Mutational analysis of a minibinder against a DUF1877 domain-containing protein

The target is a DUF1877 domain-containing protein.

Target sequence: MINFNLQSWQEEMSGLTFEFTLPTFKDERSSKTSKYLAESAFSFIEGIFFNHLPNYQNFGHWGTTEVSNQQWSHIRPVLQTLNNKLEQAENFYQLKTDLYDFQFIFDEDWRQDMVIKFAEYKVNLSQMINQIIEWFDKNIQKYNAVFINGI

Starting binder sequence: MSKAEKKLRDFNLVKSFNAGMAELAKDAVESGDFDLWIDVLELALESAEEMREQGVDEDIVEEFPKVLRAQIELVKERRDEKRAEREAER

Predicted complex (target, then binder):
């Protein structure tokens, strides 16, 4: 199962990760406010960020993207709407438009697993979305912008 | 080097490499030169072997080429879609 937990830096963390952070310090990567998410988990909602952030479209998966308070005000309700629709959904095909048909990094095996285990995926994805909303809400209120660092 | 220090080193190495790759491909992506973007991604695949030689953790070395191959296929699909759109408009 994909790791959908938005979590602090851990020594046991494996694979490629997205980083959600405040102003970057060259010598401090494990800030207590920074959070990390598996690439495969973020890929589920990446299309929402891709379609609402001008510079994300070019390099967001790989590079650093700023998310301003104003930009978050447009993204947040889209994520909340997705969460509401997840409760009623029977498969990810029913959410294709809401996810912008964005599947940057899914192979065929994961697509099949998502069909078979949809009930488990939707619970974990919903919890991830709530964790992301909580982190963004908290930090954007304080700092007026945050950053998404790609893989 | 401690386990935590190695993980942070590996994380920084991948981030720095990807930032450099993004800079090289910036004009190609913005202009829609998908062939050049594919060339940059294919060059990046060669770096996965270099990461193994530098002792980068196996889970990164195994996953990084998969991400690059997936990106290459998506860029090829986008290239083909753009090509088909232009032909349909003529």
């Amino acid at each position: 199962m994909i790791n959908f937990n938005l979590q602090s830096w851990q020594e046991e963390m494996s694979g490629l990760t997205f980083e959600f952070t405040l102003p970057t310090f060259k010598d401090e990567r494990s800030s207590k406010t920074s959070k990390y998410l598996a690439e495969s988990a973020f890929s589920f909602i990446e299309g929402i960020f891709f379609n609402h952030l001008p510079n994300y479209q070019n390099f967001g998966h790989w590079g650093t993207t700023e998310v301003s308070n104003q930009q978050w005000s447009h993204i947040r309700p889209v994520l909340q709407t997705l969460n509401n629709k997840l409760e009623q959904a029977e498969n990810f095909y029913q959410l294709k438009t809401d996810l912008y048909d964005f599947q940057f990094i899914f192979d065929e095996d994961w697509r099949q697993d998502m069909v078979i285990k949809f009930a488990e995926y939707k619970v974990n994805l919903s919890q991830m979305i709530n964790q992301i909303i909580e982190w963004f809400d908290k930090n954007i209120q304080k700092y007026n912008a945050v950053f998404i660092n790609g893989i | 080097m401690s386990k935590a220090e190695k993980k942070l080193r590996d994380f920084n190495l991948v981030k720095s490499f990807n930032a450099g790759m993004a800079e090289l491909a910036k004009d190609a992506v913005e202009s829609g030169d998908f062939d050049l973007w594919i060339d940059v991604l294919e060059l990046a695949l060669e770096s996965a072997e270099e990461m193994r030689e530098q002792g980068v953790d196996e889970d990164i070395v195994e996953e990084f080429p998969k991400v690059l191959r997936a990106q290459i296929e998506l860029v090829k699909e986008r290239r083909d879609e753009k090509r088909a759109e232009r032909e349909a408009e003529r």

All structures and binding outcomes described here are computed predictions, not laboratory measurements.

The first design carries L68I in helix 3 of the binder, where the leucine rests against target W62. Predicted affinity is about the same as for the starting sequence, which remains the baseline. The isoleucine also meets W62, suggesting that either aliphatic side chain can cover this part of the ring, although binder K15 loses some of its contacts elsewhere.

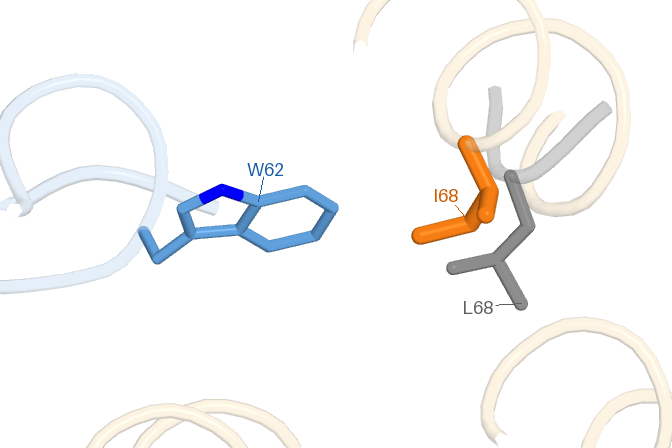
Binder mutation L68I beside target W62, with the old side chain in gray, the new one in orange and the target in blue. The close-ups each come from a single predicted structure, whose polar contacts are dashed; the text counts only contacts that most of the models share.

N18A/Q71H alters two binder residues that lie against target W62; N18, in helix 1, also touches target I151 and hydrogen-bonds to its backbone. Predicted affinity is higher, and the pair enters the baseline. A18 keeps only the W62 contact, while H71 both packs against and hydrogen-bonds to target H61 and W62. A ring with polar nitrogens plausibly suits these aromatic neighbors, but the effects of the two mutations cannot be separated.

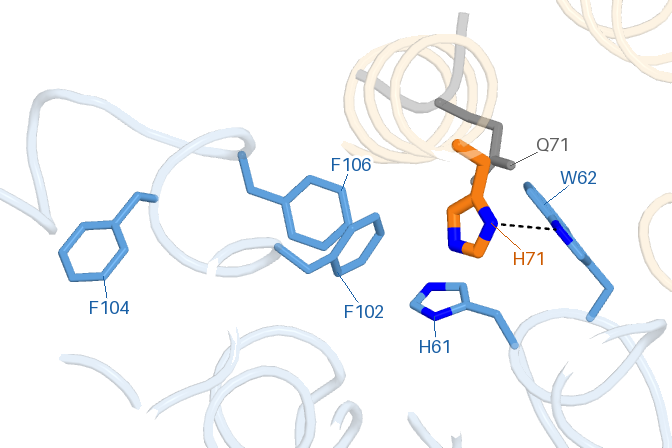
Q71H with target H61, W62, F102, F104 and F106.

L8F/H71F places phenylalanines at binder L8, which contacts target R29 from helix 1, and at H71, the partner of target H61 and W62. The combination is predicted to be very harmful and is dropped. No reliable binding pose emerges. Phenylalanine cannot make the histidine's side-chain hydrogen bonds, which may matter, as may the added bulk at position 8.

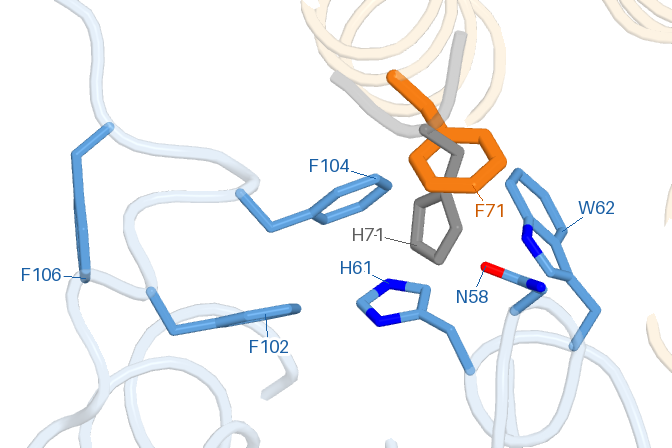
H71F with target N58, H61, W62, F102, F104 and F106.

A70G removes a helix 3 methyl group that only grazes target I105. Predicted affinity is essentially unchanged, and the baseline keeps A70. The glycine makes marginal contact with target F104, and binder K15 regains a hydrogen bond to the backbone of target N149. The methyl group appears to contribute little in this setting.

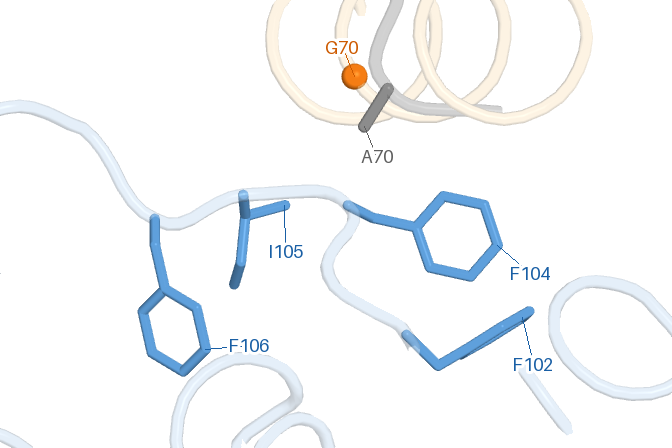
A70G with target F102, F104, I105 and F106.

In L41E/D59F, the original helix 2 leucine lightly brushes target W62, and the helix 3 aspartate hydrogen-bonds to the backbone of target G15. Predicted affinity is much lower, so neither mutation is kept. The binder can no longer be placed on the target with confidence. A charge at position 41 could disturb hydrophobic packing, and a phenylalanine side chain at 59 cannot accept a hydrogen bond; either might be responsible.

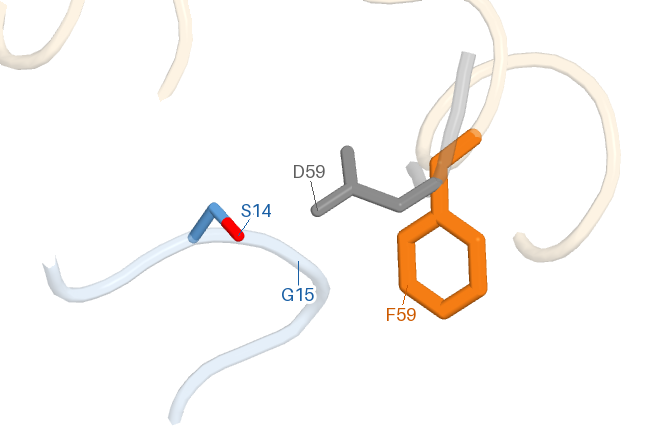
D59F with target S14 and G15.

W37Q replaces a helix 2 tryptophan that sits just within reach of target Q57 and N58. This single mutation is predicted to be helpful and joins the baseline. Q37 lies against target F59, binder A25 and V29 also gain contact with that ring, and binder A22 shifts from F59 to target W62. The smaller side chain probably lets helices 1 and 2 settle more closely around F59.

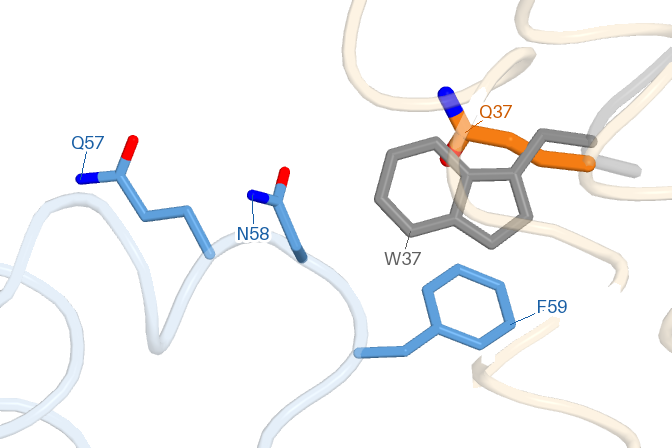
W37Q with target Q57, N58 and F59.

I60N/A70G changes two helix 3 residues, I60 against target G15 and A70, which now rests on target F104. Predicted affinity falls sharply, and the baseline stands. N60 still touches G15 and adds a hydrogen bond to its backbone, while G70 hardly reaches F104. The earlier tolerance of A70G casts suspicion on the loss of the hydrophobic isoleucine, but the alanine has more contact to lose in this baseline and may share the blame.

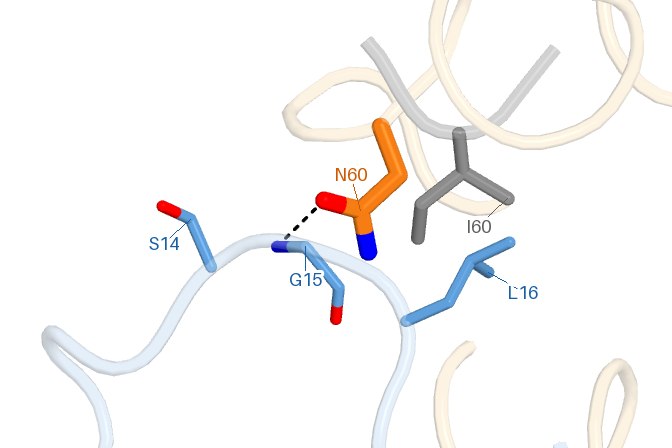
I60N with target S14, G15 and L16.

M21F/R78Y introduces aromatic rings where binder M21, in helix 1, contacts target W62 and binder R78, in helix 3, contacts target F50. The design has lower predicted affinity and is set aside. F21 only skims target F59, and Y78 finds no stable partner. Flexible methionine and arginine side chains may reach surfaces that the stiffer rings miss.

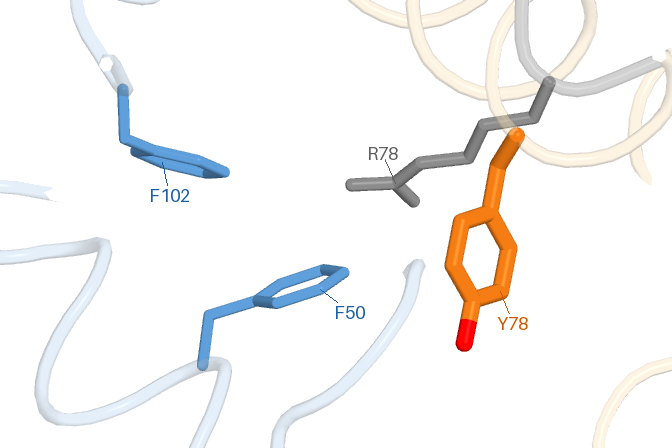
R78Y with target F50 and F102.

E77T affects a helix 3 position that has no persistent contact with the target. The mutation is predicted to be harmless but brings no clear gain, so E77 stays. The threonine likewise remains off the interface, which probably explains why removing the charge matters so little.

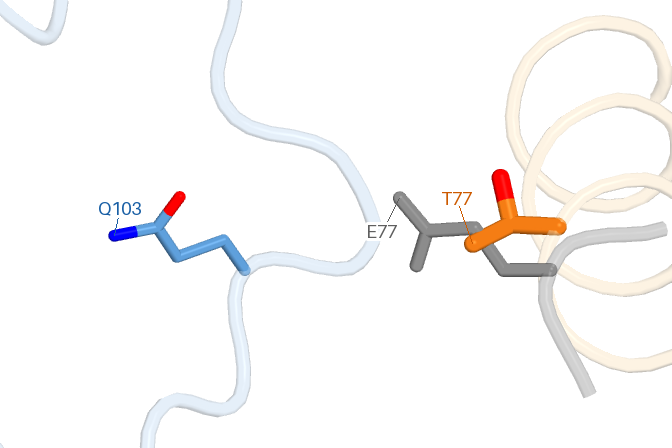
E77T with target Q103.

L41W/L74Y enlarges binder L41, which now lies against target F59, and L74 in helix 3, which has no consistent target contact in this baseline. Predicted affinity is far lower, and both leucines are retained. W41 contacts target W62 instead, Y74 just reaches target F50, and helix 1 contacts rearrange, with binder A25 leaving F59 and K15 leaving target I151. The extra bulk may push the binder out of its close fit.

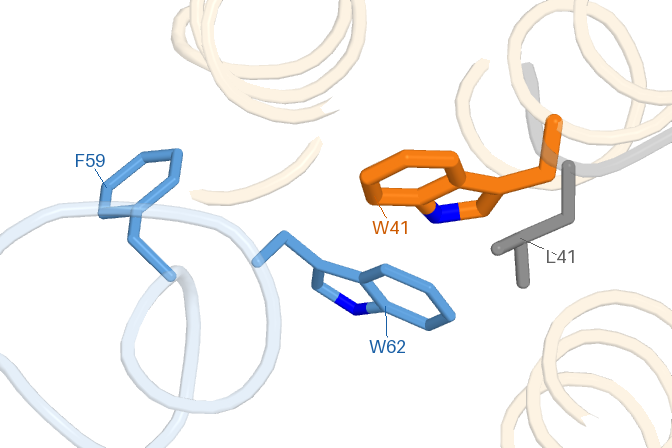
L41W with target F59 and W62.

A22G trims a helix 1 alanine that sits against target W62. The change is predicted to be harmful and is not carried forward. The glycine makes no lasting target contact, and nothing is gained elsewhere. The likely cost is the loss of a small hydrophobic contact on the indole ring, perhaps compounded by glycine's weaker tendency to form a helix.

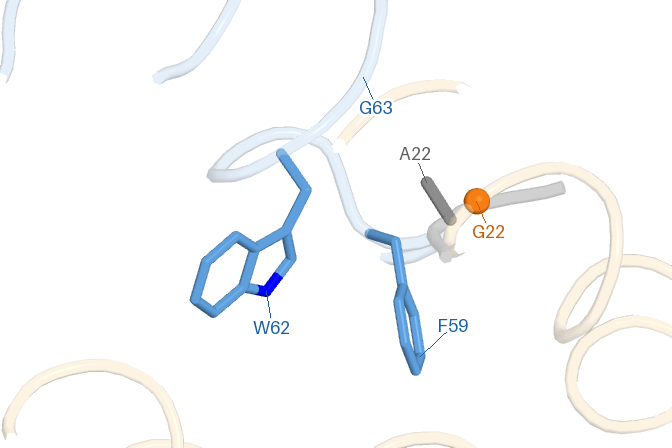
A22G with target F59, W62 and G63.

A4M/K15I also lies in helix 1. Binder A4 touches target E11, while K15 hydrogen-bonds to the backbone of target T17 and G150 and lies along R29, G150 and I151. A large drop in predicted affinity follows, leaving the baseline as it is. M4 only brushes target W9, and I15 retains just the R29 contact. Losing the lysine's amino group, a good donor to backbone carbonyls, is a plausible cause, although A4M is not tested separately.

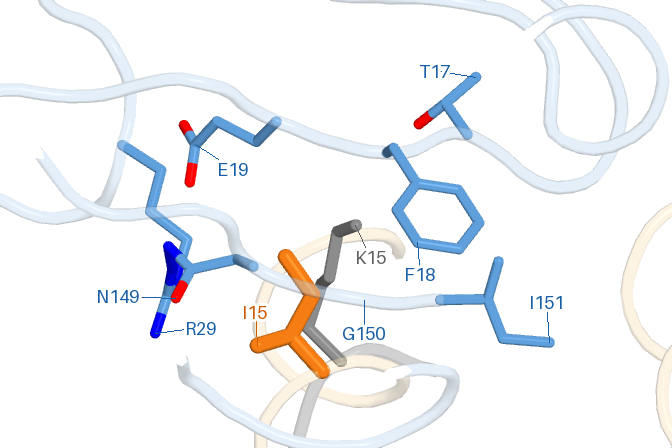
K15I with target T17, F18, E19, R29, N149, G150 and I151.

A18S/V67K changes binder A18, which contacts target W62, and V67 in helix 3, which sits among target H61, W62, F104 and I151. Predicted affinity rises, and this design becomes the baseline. S18 keeps the W62 contact and restores the hydrogen bond to the I151 backbone that N18 originally made. K67 runs along target L16, W62 and I151 and forms a salt bridge with target E39. Each mutation adds a polar interaction while preserving packing, so either or both may account for the gain.

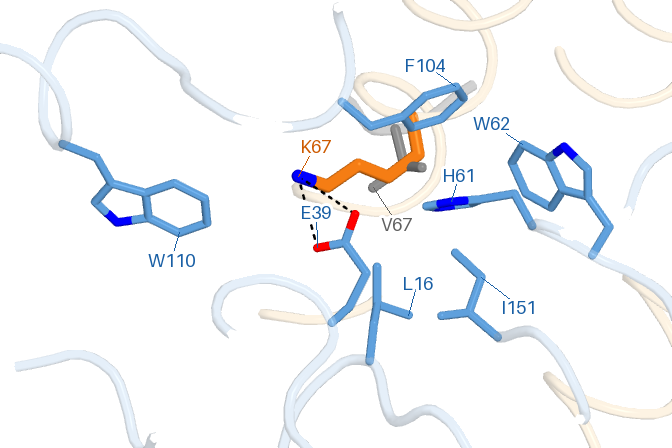
V67K with target L16, E39, H61, W62, F104, W110 and I151.

Q37F/K67V replaces the binder glutamine next to target F59 and reverts the lysine paired with target E39. Together the mutations are predicted to be strongly harmful, and they are discarded. F37 still meets F59, and V67 touches target E39, W62 and I151, but the salt bridge and the contact with target L16 are gone. The result fits a role for the charge pair, though a ring at 37 may also bring back the crowding suspected with tryptophan.

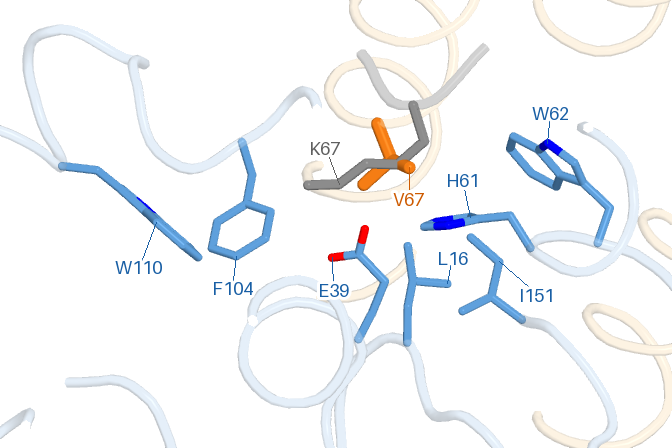
K67V with target L16, E39, H61, W62, F104, W110 and I151.

In L41W/F64L, binder L41 starts against target F59, and F64, in helix 3, spans target L16, W62 and I151. Predicted affinity is much lower, and the baseline is unchanged. W41 again moves to W62, L64 reaches only L16, and binder M21 loses contact with both F59 and W62. Both designs containing L41W fare poorly, which suggests that tryptophan is too large here, but the reduced coverage at position 64 could also contribute.

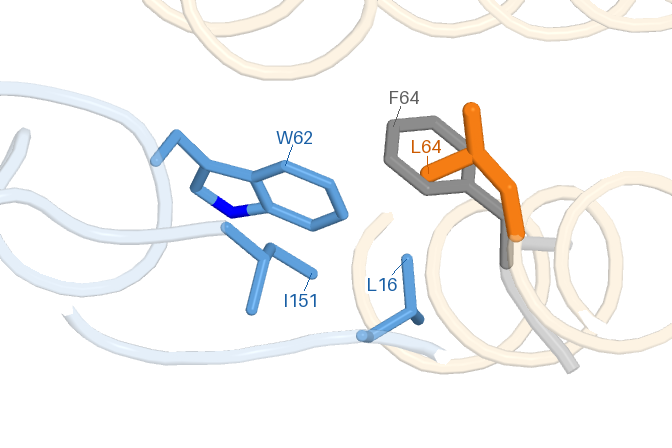
F64L with target L16, W62 and I151.

S18L/E63Y replaces the binder serine that touches target W62 and bonds to the target I151 backbone, along with a helix 3 glutamate in glancing contact with target L16. The pair lowers predicted affinity greatly and is not adopted. The modelled complex is too uncertain for contacts to explain the result. Leucine lacks the serine's hydroxyl, but so does the tolerated alanine, so its branched nonpolar bulk or the new tyrosine is a likelier cause.

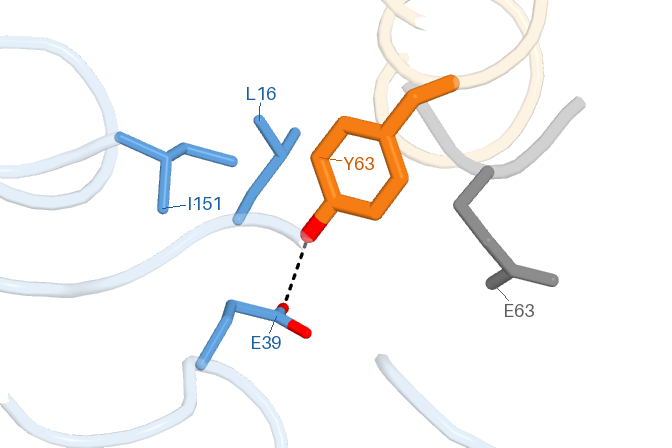
E63Y with target L16, E39 and I151.

F11Y/E73R modifies binder F11, which packs from helix 1 against target W9, T17, R29 and Y36, and E73, a helix 3 residue with no regular target partner. Predicted affinity hardly moves, and the baseline is kept. Y11 retains these contacts except for T17, and R73 stays clear of the target. Preserving the aromatic ring seems sufficient at position 11.

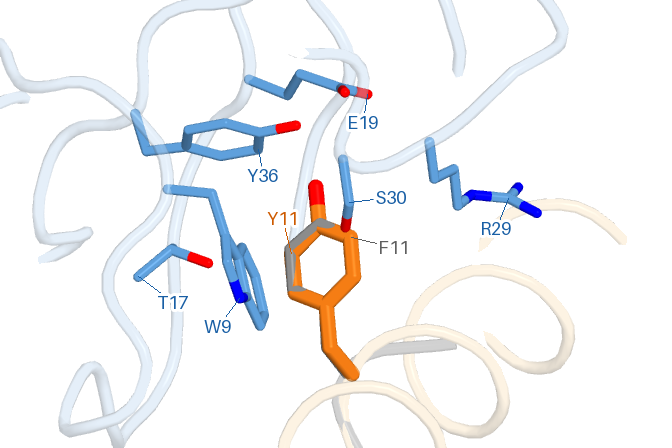
F11Y with target W9, T17, E19, R29, S30 and Y36.

The best design overall is the baseline established by A18S/V67K. It differs from the starting binder by N18S/W37Q/V67K/Q71H, has much higher predicted affinity, and forms a confidently modelled interface.

Final binder sequence: MSKAEKKLRDFNLVKSFSAGMAELAKDAVESGDFDLQIDVLELALESAEEMREQGVDEDIVEEFPKKLRAHIELVKERRDEKRAEREAER

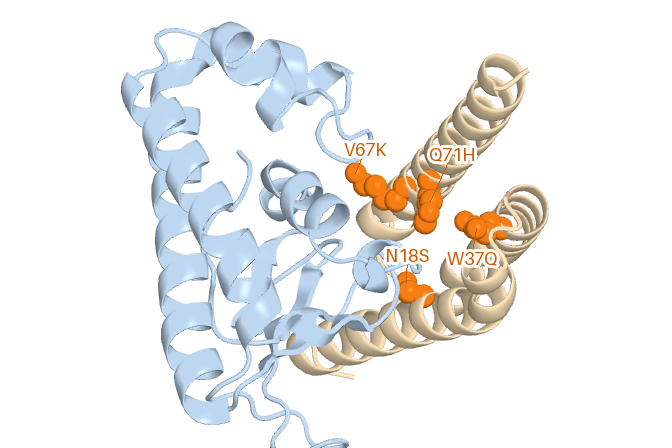
The final complex, with the target in pale blue, the binder in pale orange and the side chains that differ from the start as orange spheres.

The predictions favor a binder that closely surrounds target W62 and F59. Binder S18, M21, A22, F64, K67, L68 and H71 enclose W62, while M21, A25, V29, Q37, L41 and H71 meet F59. The preferred side chains are small at 18 and 22, flexible at 21, moderate in size at 37 and 41, and aliphatic at 68. Toward the edges, phenylalanine or tyrosine at binder position 11 covers target W9 and Y36, binder I60 rests on target G15, and binder A70, L74 and R78 line the patch formed by target F104 and F50.

The favored polar residues pack as well as bond: lysine at 15 for the backbone of target T17, N149 and G150, serine at 18 for the backbone of target I151, lysine at 67 for target E39, and histidine at 71 for target W62. Binder positions 73 and 77 tolerate the changes tried. Single mutations argue against glycine at 22 and tryptophan at 37. With less certainty, because the mutations come in pairs, the predictions also disfavor tryptophan or glutamate at 41, nonpolar replacements at 15, 59, 67 and 71, leucine at 18 or 64, asparagine at 60, and aromatic rings at 21 and 78.